# Mutating a nanobody against a Pseudomonas DUF1311 protein

The target is a DUF1311 domain-containing protein from Pseudomonas, possibly a single domain of it.

Target sequence: MKSVIAGSMLALSSQAMAGSECGQFISDVDIIECVTQESERADARLDDTFQSLLDELESQGQNNPHALEARELLIRAQNQWAAFRKTDCDAQFALDQGGSVRLPAYQFCMIDHAQQREQQLEGFID

Starting nanobody, numbered sequentially along the chain: QVQLVESGGGLVQAGGSLRLSCAASGRTSNLSFIGWFRQAPGKERESVAAISWSGGSTHYADSVKGRFTISRDNSKNTVYLQMNSLKPEDTAVYYCAATVFPDPWEIELYLYWGQGTQVTVSS

Predicted starting complex, target first:
């Protein structure tokens, strides 16, 4: 009863959307710099969403100690998620057979994970 | 964004020792390696040593093995290069650099760089 469809949707989303901005560059150095900047922007959006969630839970904690417990667990979960993402993308990097294509692919892996985590966190307080 | 600040360079006699420090700040959670590179006058910049950001592995150029030790303080975002048995050939500007990519040696993968610190070894 494992959903293969969820895995397929995760694999499709970010390279199609992100690659168009960086696809205009010919030089490998320019492409790598562009996708690195995209990864930094994706992480910044995720950080903003995460901090907003933590702030909301702290505010709720004034009247609900379970909100403070949730806040603490989310901090731990985010640290574990960051470690998971890094190792997951490192595994992809290890499978690539050299060449400069492995560098954009690595950053798109990092971007895909950041975007998915952002969506998960946005849904957390709904 | 990652910011790197080197310190500890200076003038030292051949056979002496220096300890370089690299303080990292900013978004360090995605880093794979911090490395030390050096550039002697008239030469290309070369890899000296690298350490995984997690602290689990170290890598050295053949010319410095046994003399230099790279380490990281787990409680700080600071990486050290202990340089012993210094030779005049070690004279260079030393740069701290960081990469998000899981390959410690390719200089092109290092996108974040410090300002450099001069090491001069007199005979």
């Amino acid at each position: 009863m494992k959903s293969v469809i969820a895995g397929s949707m995760l694999a499709l989303s970010s390279q199609a959307m992100a690659g168009s901005e960086c696809g205009q560059f010919i030089s490998d150095v320019d492409i790598i710099e562009c996708v690195t900047q995209e990864s930094e922007r994706a992480d910044a959006r995720l950080d903003d969403t995460f901090q907003s969630l933590l702030d909301e839970l702290e505010s709720q904690g004034q009247n609900n100690p379970h909100a403070l417990e949730a806040r603490e667990l989310l901090i731990r979960a985010q640290n574990q998620w960051a470690a998971f993402r890094k190792t997951d993308c490192d595994a992809q990097f290890a499978l690539d057979q050299g060449g400069s294509v492995r560098l954009p692919a690595y950053q798109f892996c990092m971007i895909d994970h950041a975007q998915q985590r952002e969506q998960q966190l946005e849904g957390f307080i709904d | 964004q990652v910011q790197l600040v080197e310190s500890g360079g200076g003038l030292v006699q051949a056979g002496g020792s220096l300890r370089l420090s690299c303080a990292a700040s900013g978004r360090t959670s995605n880093l794979s390696f911090i490395g030390w590179f050096r550039q002697a006058p008239g030469k290309e910049r070369e890899s000296v040593a690298a350490i995984s950001w997690s602290g689990g592995s170290t890598h050295y150029a053949d010319s410095v093995k046994g003399r230099f030790t790279i380490s990281r303080d787990n409680s700080k975002n600071t990486v050290y290069l202990q340089m012993n048995s210094l030779k005049p050939e070690d004279t260079a500007v030393y740069y701290c650099a960081a990469t998000v990519f899981p390959d410690p040696w390719e200089i092109e993968l290092y996108l974040y760089w410090g300002q450099g610190t001069q090491v001069t070894v007199s005979s």

All structures and binding outcomes described here come from computation, and none has been measured.

Design 1. The thing to know about S32P+E106A is that it is predicted to weaken binding greatly. In the parent sequence, S32 in CDR1 hydrogen-bonds to target K86, while E106 in CDR3 has no stable partner. The variant cannot be placed reliably on the target. Proline removes the hydroxyl and constrains the backbone, making it the likelier cause, although neither mutation is tested alone. The starting nanobody remains the parent.

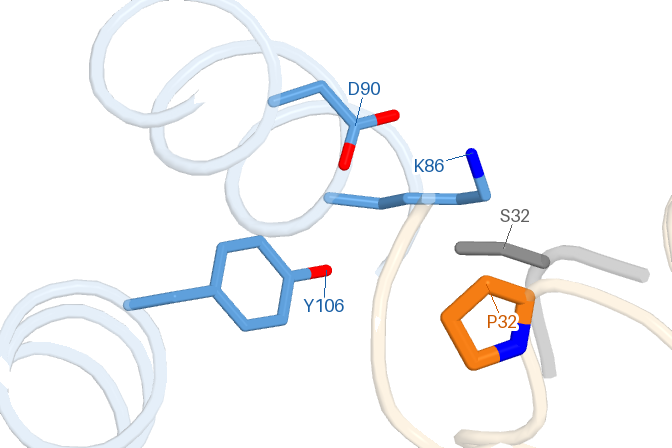
S32P near target K86, D90 and Y106, with the old side chain gray, the new one orange and target residues blue. Each close-up shows one of several predicted models, with close polar atoms joined by dashes; only those that persist from model to model count as bonds in the text.

Design 2. In the E106Y+Y112H variant, the modelled interaction with the target is roughly preserved. Binder position 106 makes no lasting contact as either glutamate or tyrosine. Binder Y112 hydrogen-bonds to target E40, which the shorter histidine only grazes. That bond therefore seems dispensable in this setting, but with nothing gained, the parent sequence is kept.

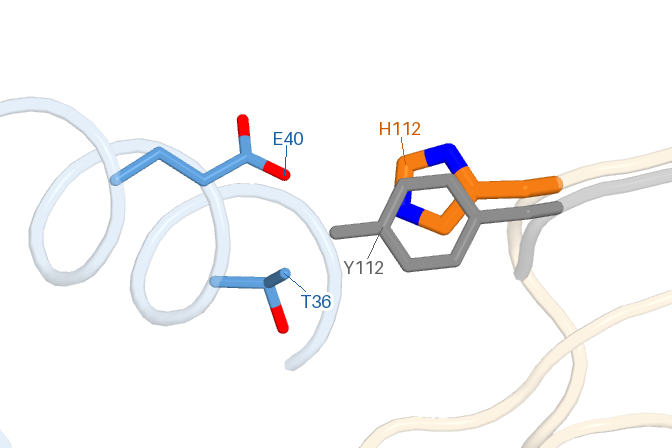
Y112H beside target T36 and E40.

Design 3. For S32G+F101M+P102I, the prediction is a severe impairment. In the parent, F101 lies against target I32, L103, Y106 and Q107, and P102 against target D90, F93 and Y106. The variant has no dependable bound structure. It removes both rings and the S32 hydroxyl and may loosen both loops, but these effects cannot be separated. The mutations are dropped.

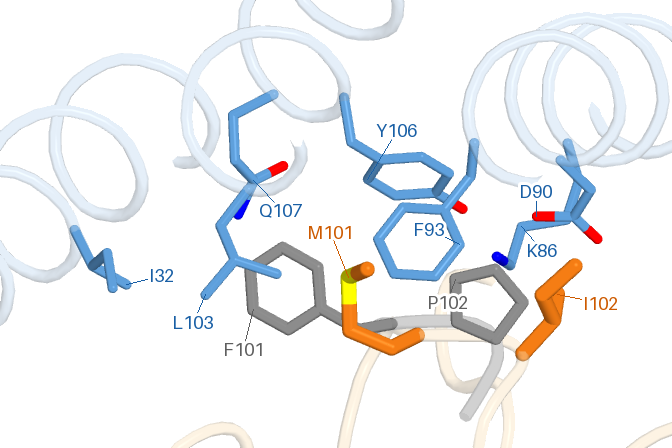
F101M+P102I laid onto the parent's pose, with target I32, D90, F93, L103 and Y106.

Design 4. In silico, the S32T+F101I+P102I variant's affinity declines sharply relative to the parent sequence. Its position on the target is uncertain, so new contacts cannot be assigned. Threonine retains a hydroxyl and both isoleucines are hydrophobic, which suggests that chemical class alone is insufficient: three β-branched residues may not suit the shape of these loops. The parent stands.

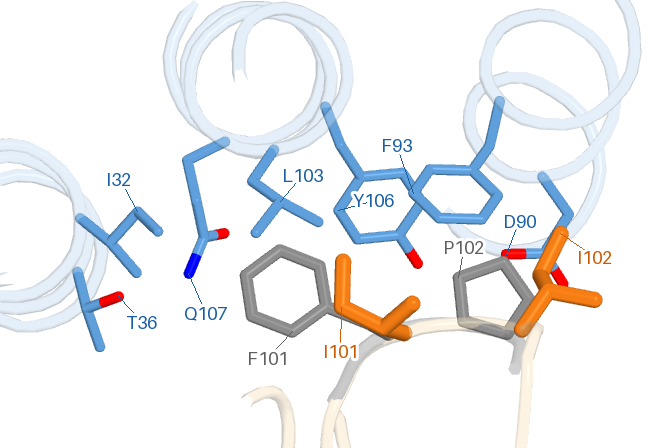
F101I+P102I superimposed on the parent's pose, among target I32, D90, F93, L103 and Y106.

Design 5. When F101T+L109S+L111Q is introduced into the parent sequence, predicted binding improves. T101 trades the phenylalanine's broad footprint for target F93 and Y106. S109 only brushes target F93 and L103, and Q111 takes over the packing against L103, whereas L111 meets target T36. Elsewhere, binder V100 settles against target Y106, binder Y112 against target T36, and binder D103 against target F93, giving up its salt bridge to target R102. Smaller or more polar residues may let CDR3 seat better as a whole. All three mutations enter the parent sequence.

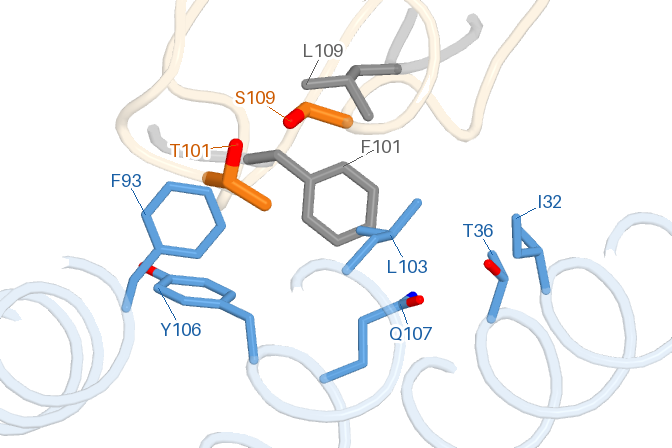
F101T+L109S with target I32, F93, L103, Y106 and Q107.

Design 6. The main point about D103V+Q111L is that it greatly weakens the computed interaction. The parent's D103 rests against target F93 and its Q111 against target L103. Hydrophobic replacements might seem to suit such partners, yet no reliable complex emerges. One or both polar residues may help maintain the loop's conformation or solvation. Neither mutation is kept.

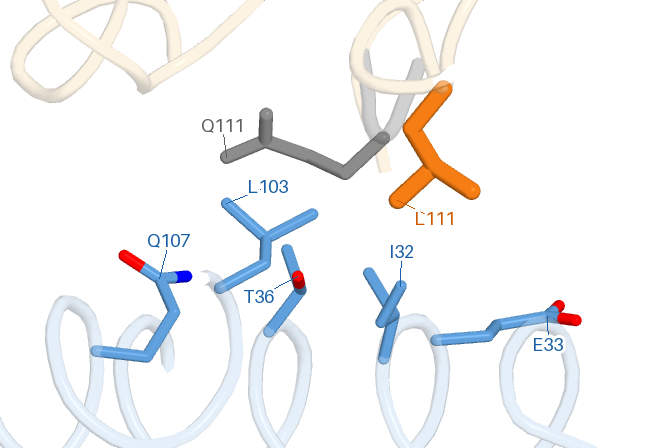
Q111L near target I32, T36, L103 and Q107.

Design 7. In the R27K+Q111P variant, the predicted interaction is much weaker. K27 preserves the salt bridge to target D47 but loses arginine's contact with target A44, and binder N30 loses its hydrogen bond to target R85. P111 touches target T36 as well as L103. These modest changes hardly explain so large a decline; lysine's smaller charged group or proline's backbone restriction may contribute. The parent is unchanged.

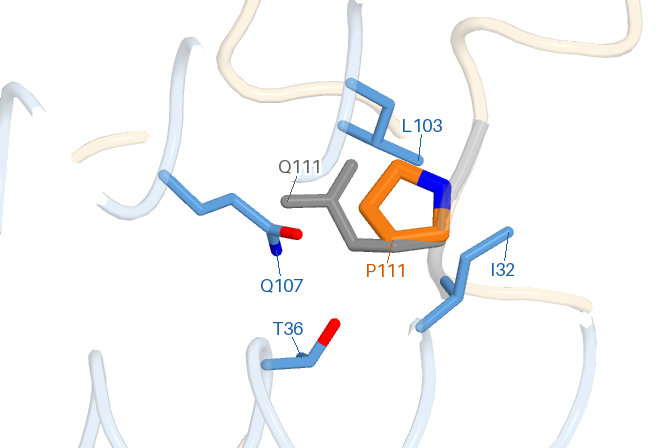
Q111P among target I32, T36, L103 and Q107.

Design 8. For T101R+Q111N, the expected result is a major loss of binding. The parent's T101 sits against target F93 and Y106, where a long, charged arginine may be hard to accommodate. Asparagine, one methylene shorter than glutamine, may fall short of target L103. Both ideas are inferences, since the variant has no trustworthy placement, and it is set aside.

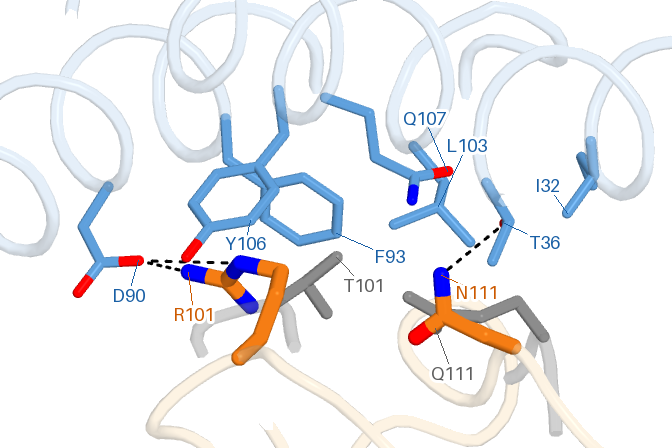
T101R+Q111N with target T36, D90, F93, L103 and Y106.

Design 9. In silico, the V100I+E108M variant's affinity improves over the parent sequence. I100 retains valine's backbone hydrogen bonds to target K86 and Y106 and still leans on Y106, now with an extra carbon. E108 skims target G99, S100 and L103, whereas M108 skims D28, V29, I32 and L103, a largely nonpolar patch that may prefer an uncharged neighbor. Binder Q111 gains contact with target T36. Binder N30 again loses its bond to target R85, so that loss alone is unlikely to explain design 7. Both mutations join the parent sequence, their separate contributions unknown.

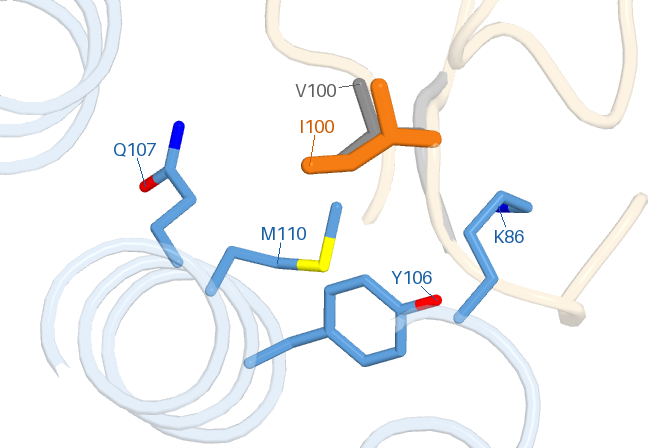
V100I beside target K86, Y106, Q107 and M110.

Design 10. When S109R+Y112L is introduced into the parent sequence, modelled binding is greatly weakened. Unlike the lightly engaged serine, R109 presses against target F93 and R102 and hydrogen-bonds to the backbone of target G99, but this brings two positive charges close together. L112 keeps tyrosine's contact with target T36 and loses its bond to E40. Repulsion from target R102 may outweigh the gains, which include a restored bond from binder N30 to target R85, although Y112L could also be responsible. The pair is discarded.

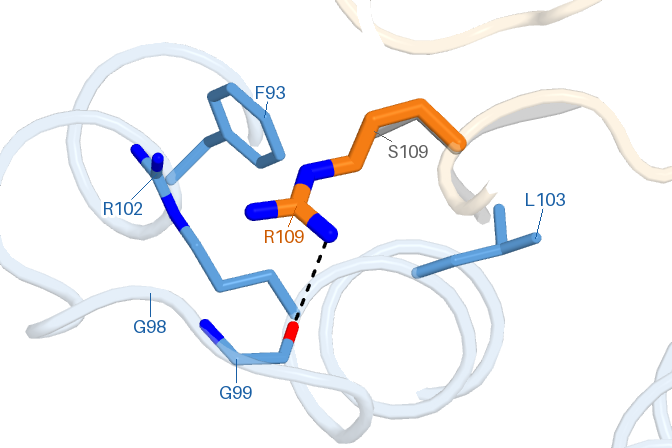
S109R near target F93, G99, R102 and L103.

Design 11. The thing to know about I100L+Y110G is that it sharply reduces predicted binding. The parent's I100 makes backbone hydrogen bonds to target K86 and Y106, while its Y110 only just reaches target L103. No bound arrangement is well defined for the variant. Losing β-branching at 100 could disturb those bonds, and glycine at 110 could make CDR3 too flexible. The parent is retained.

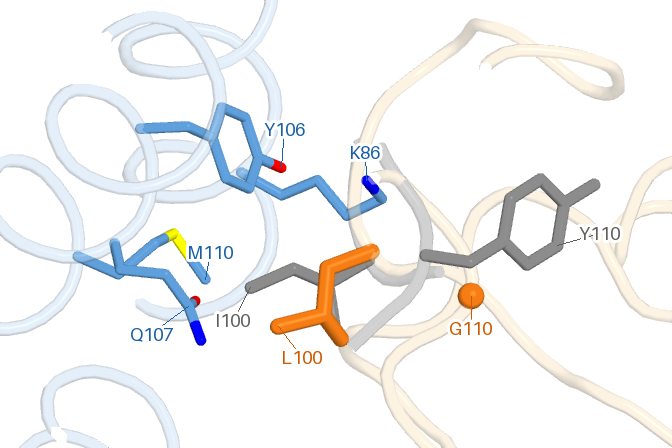
I100L+Y110G with target K86, Y106, Q107 and M110.

Design 12. In the N30D+S32I+I100L variant, the computed interaction is far weaker. In the parent, N30 hydrogen-bonds to target D43 and S32 to target K86. Aspartate would set one negative charge against another, and an isoleucine side chain cannot hydrogen-bond. With I100L also present and the complex unresolved, these remain plausible causes only. None of the mutations is carried forward.

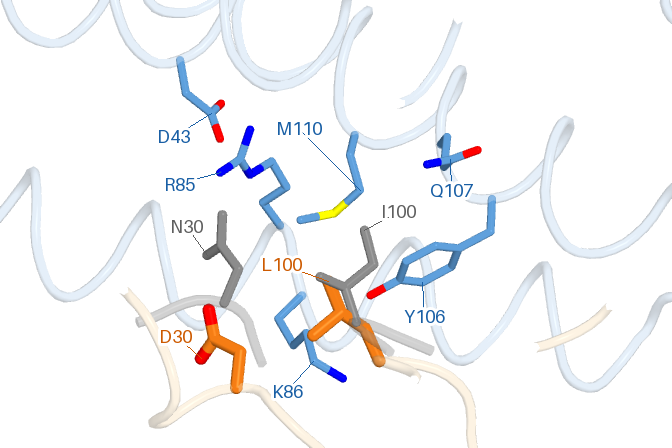
I100L+N30D with target D43, R85, K86, Y106 and M110.

Design 13. For S32D+D103W+M108K, the prediction is an impairment. D32 replaces serine's hydrogen bond to target K86 with a salt bridge, but lies near the like-charged target D90. W103 extends aspartate's contact with target F93 to include V101 and Y106, while binder T101 and P102 both lose F93. K108 keeps only a faint contact with target L103. The indole may gain its contacts at its neighbors' expense, and repulsion may offset the salt bridge. The parent stays.

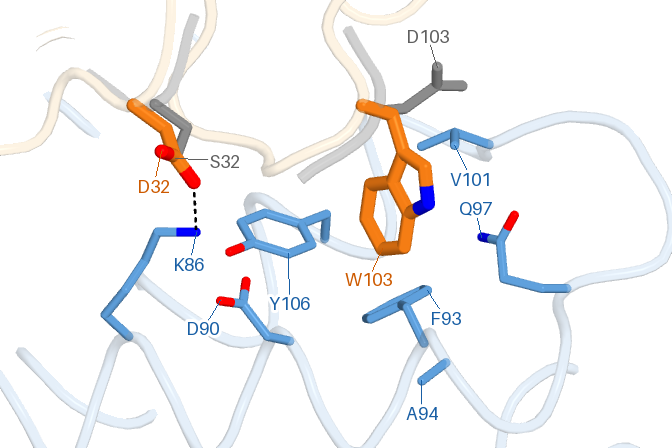
D103W+S32D among target K86, D90, F93, V101 and Y106.

Design 14. In silico, the N30T+P102I+Y112R variant's affinity falls far below that of the parent sequence. T30 loses the hydrogen bond to target D43 and merely brushes K86. I102 keeps target D90 and F93 but exchanges Y106 for A94. R112 gives up target T36 and forms salt bridges with E33 and E40, while binder D103 pairs again with target R102. The added ion pairs apparently cannot make up for the lost contacts or proline's rigidity. The design is dropped.

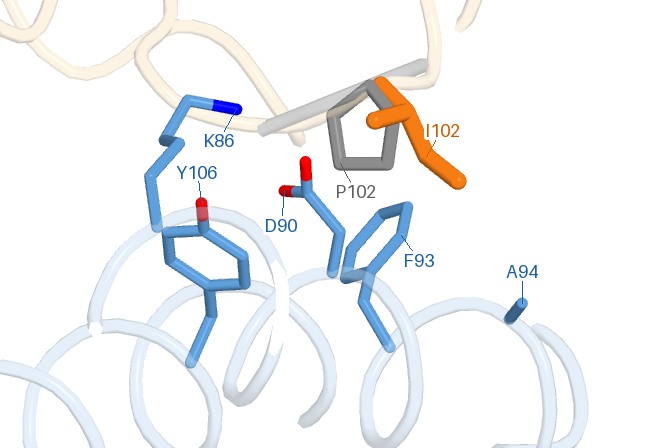
P102I beside target D90, F93, A94 and Y106.

Design 15. When R27S+S32K+S109R is introduced into the parent sequence, predicted binding drops steeply. The parent's R27 lies along target D43 and forms a salt bridge with D47, which serine cannot reproduce. The variant cannot be positioned with confidence, but in the parent's orientation K32 would face target K86 and R109 could approach target R102. Lost attraction and added repulsion may both contribute. The parent continues unchanged.

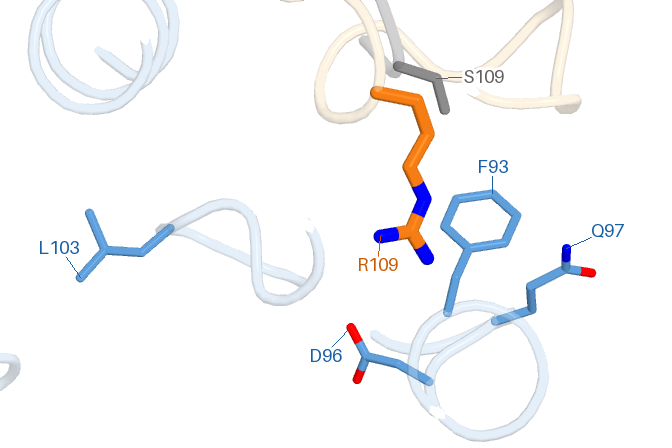
S109R near target F93, D96, Q97 and L103.

Design 16. The main point about R27Y+P102H is that it severely weakens the modelled interaction. Tyrosine lacks the charge that pairs R27 with target D47, and histidine is larger and more polar than the proline nestled against target D90, F93 and Y106. Either change could be disruptive, and there is no reliable structure to distinguish them. Neither is adopted.

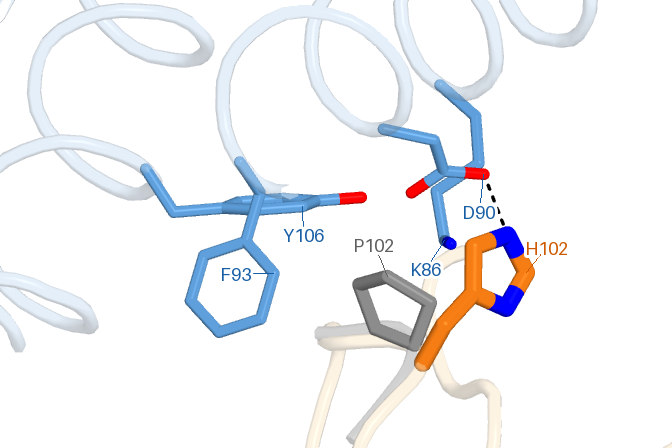
P102H with target K86, D90, F93 and Y106.

Design 17. In the I100V+T101F+M108P variant, predicted binding is much reduced. V100 keeps isoleucine's contacts, F101 regains target I32 and Q107 but lacks threonine's contact with F93, and P108 loses methionine's light touch on the target. Binder Q111 leaves target L103 and hydrogen-bonds to T36. Binder R27 adds a salt bridge to target D43, and binder N30 a hydrogen bond to target R85. These polar gains seem unable to offset altered CDR3 packing or a backbone constrained by proline. The parent is kept.

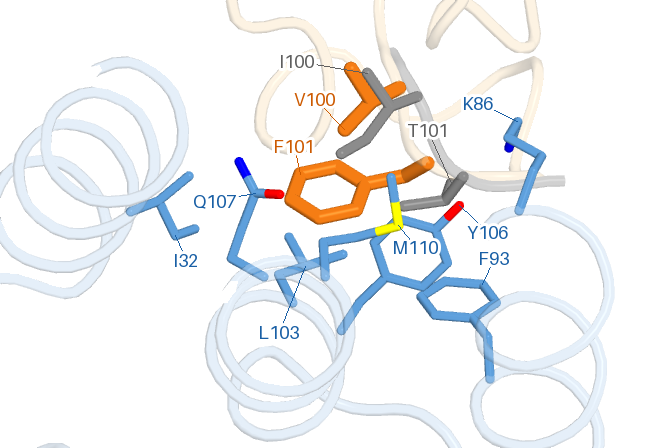
T101F+I100V among target I32, K86, F93, L103, Y106 and Q107.

Design 18. For R27S+Y112L, the computed outcome is a large impairment. S27 loses arginine's contacts with target D43 and D47 and finds no replacement. L112 loses the bond to target E40 and scarcely reaches T36. Because design 2 tolerates losing the E40 bond, R27S is the likelier cause, although that comparison involves another parent and a histidine, so the missing aromatic ring may matter too. Both mutations are rejected.

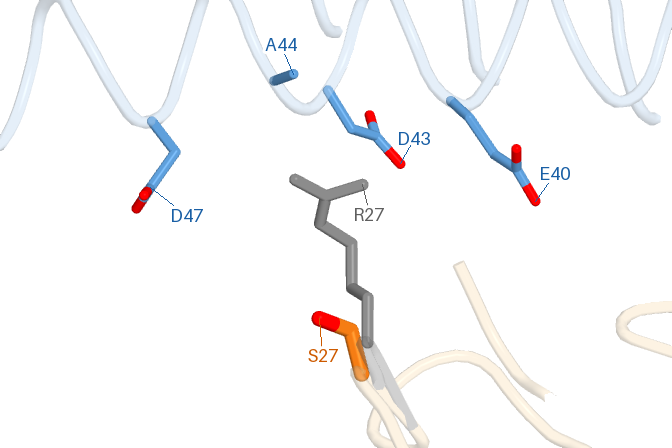
R27S near target E40, D43, A44 and D47.

The best overall is design 9, which carries V100I+F101T+E108M+L109S+L111Q. It is predicted to bind far better than the starting nanobody, with moderate confidence in its modelled interface.

Final sequence: QVQLVESGGGLVQAGGSLRLSCAASGRTSNLSFIGWFRQAPGKERESVAAISWSGGSTHYADSVKGRFTISRDNSKNTVYLQMNSLKPEDTAVYYCAATITPDPWEIMSYQYWGQGTQVTVSS

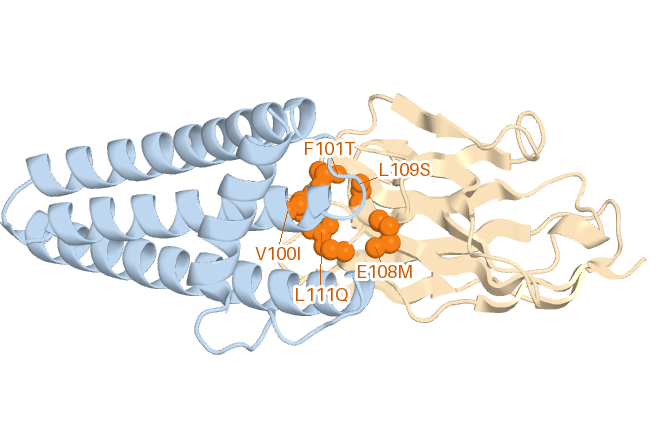
The final complex, with the target pale blue, the binder pale orange and side chains that differ from the start as orange spheres.

Against this target, the predictions favor a compact CDR3 segment fitted to the helical surface around target F93, L103 and Y106. Binder position 100 suits a β-branched hydrophobic residue whose backbone bonds to target K86 and Y106. It is followed by a small threonine at 101, a rigid proline at 102 and an aspartate at 103, all touching target F93. Binder Q111 covers target T36 and L103, and binder Y112 meets target T36 and E40, with histidine apparently tolerated there. The backbone of binder Q1 also bonds to target E40. At the margins, the favored combination has methionine at 108 and serine at 109.

In CDR1, the predictions favor polar partners for the target's charges: arginine at 27 for target D47, asparagine at 30 for target D43, and a small, neutral serine at 32 for target K86. They disfavor designs that replace binder R27 or P102, add bulk at 101 or 103, introduce proline or glycine into these loops, or put like charges near target D43, K86, D90 or R102. Since every design changes several residues, these preferences are inferred from combinations. Across them, additional salt bridges do not improve predicted binding when the central CDR3 packing is disturbed.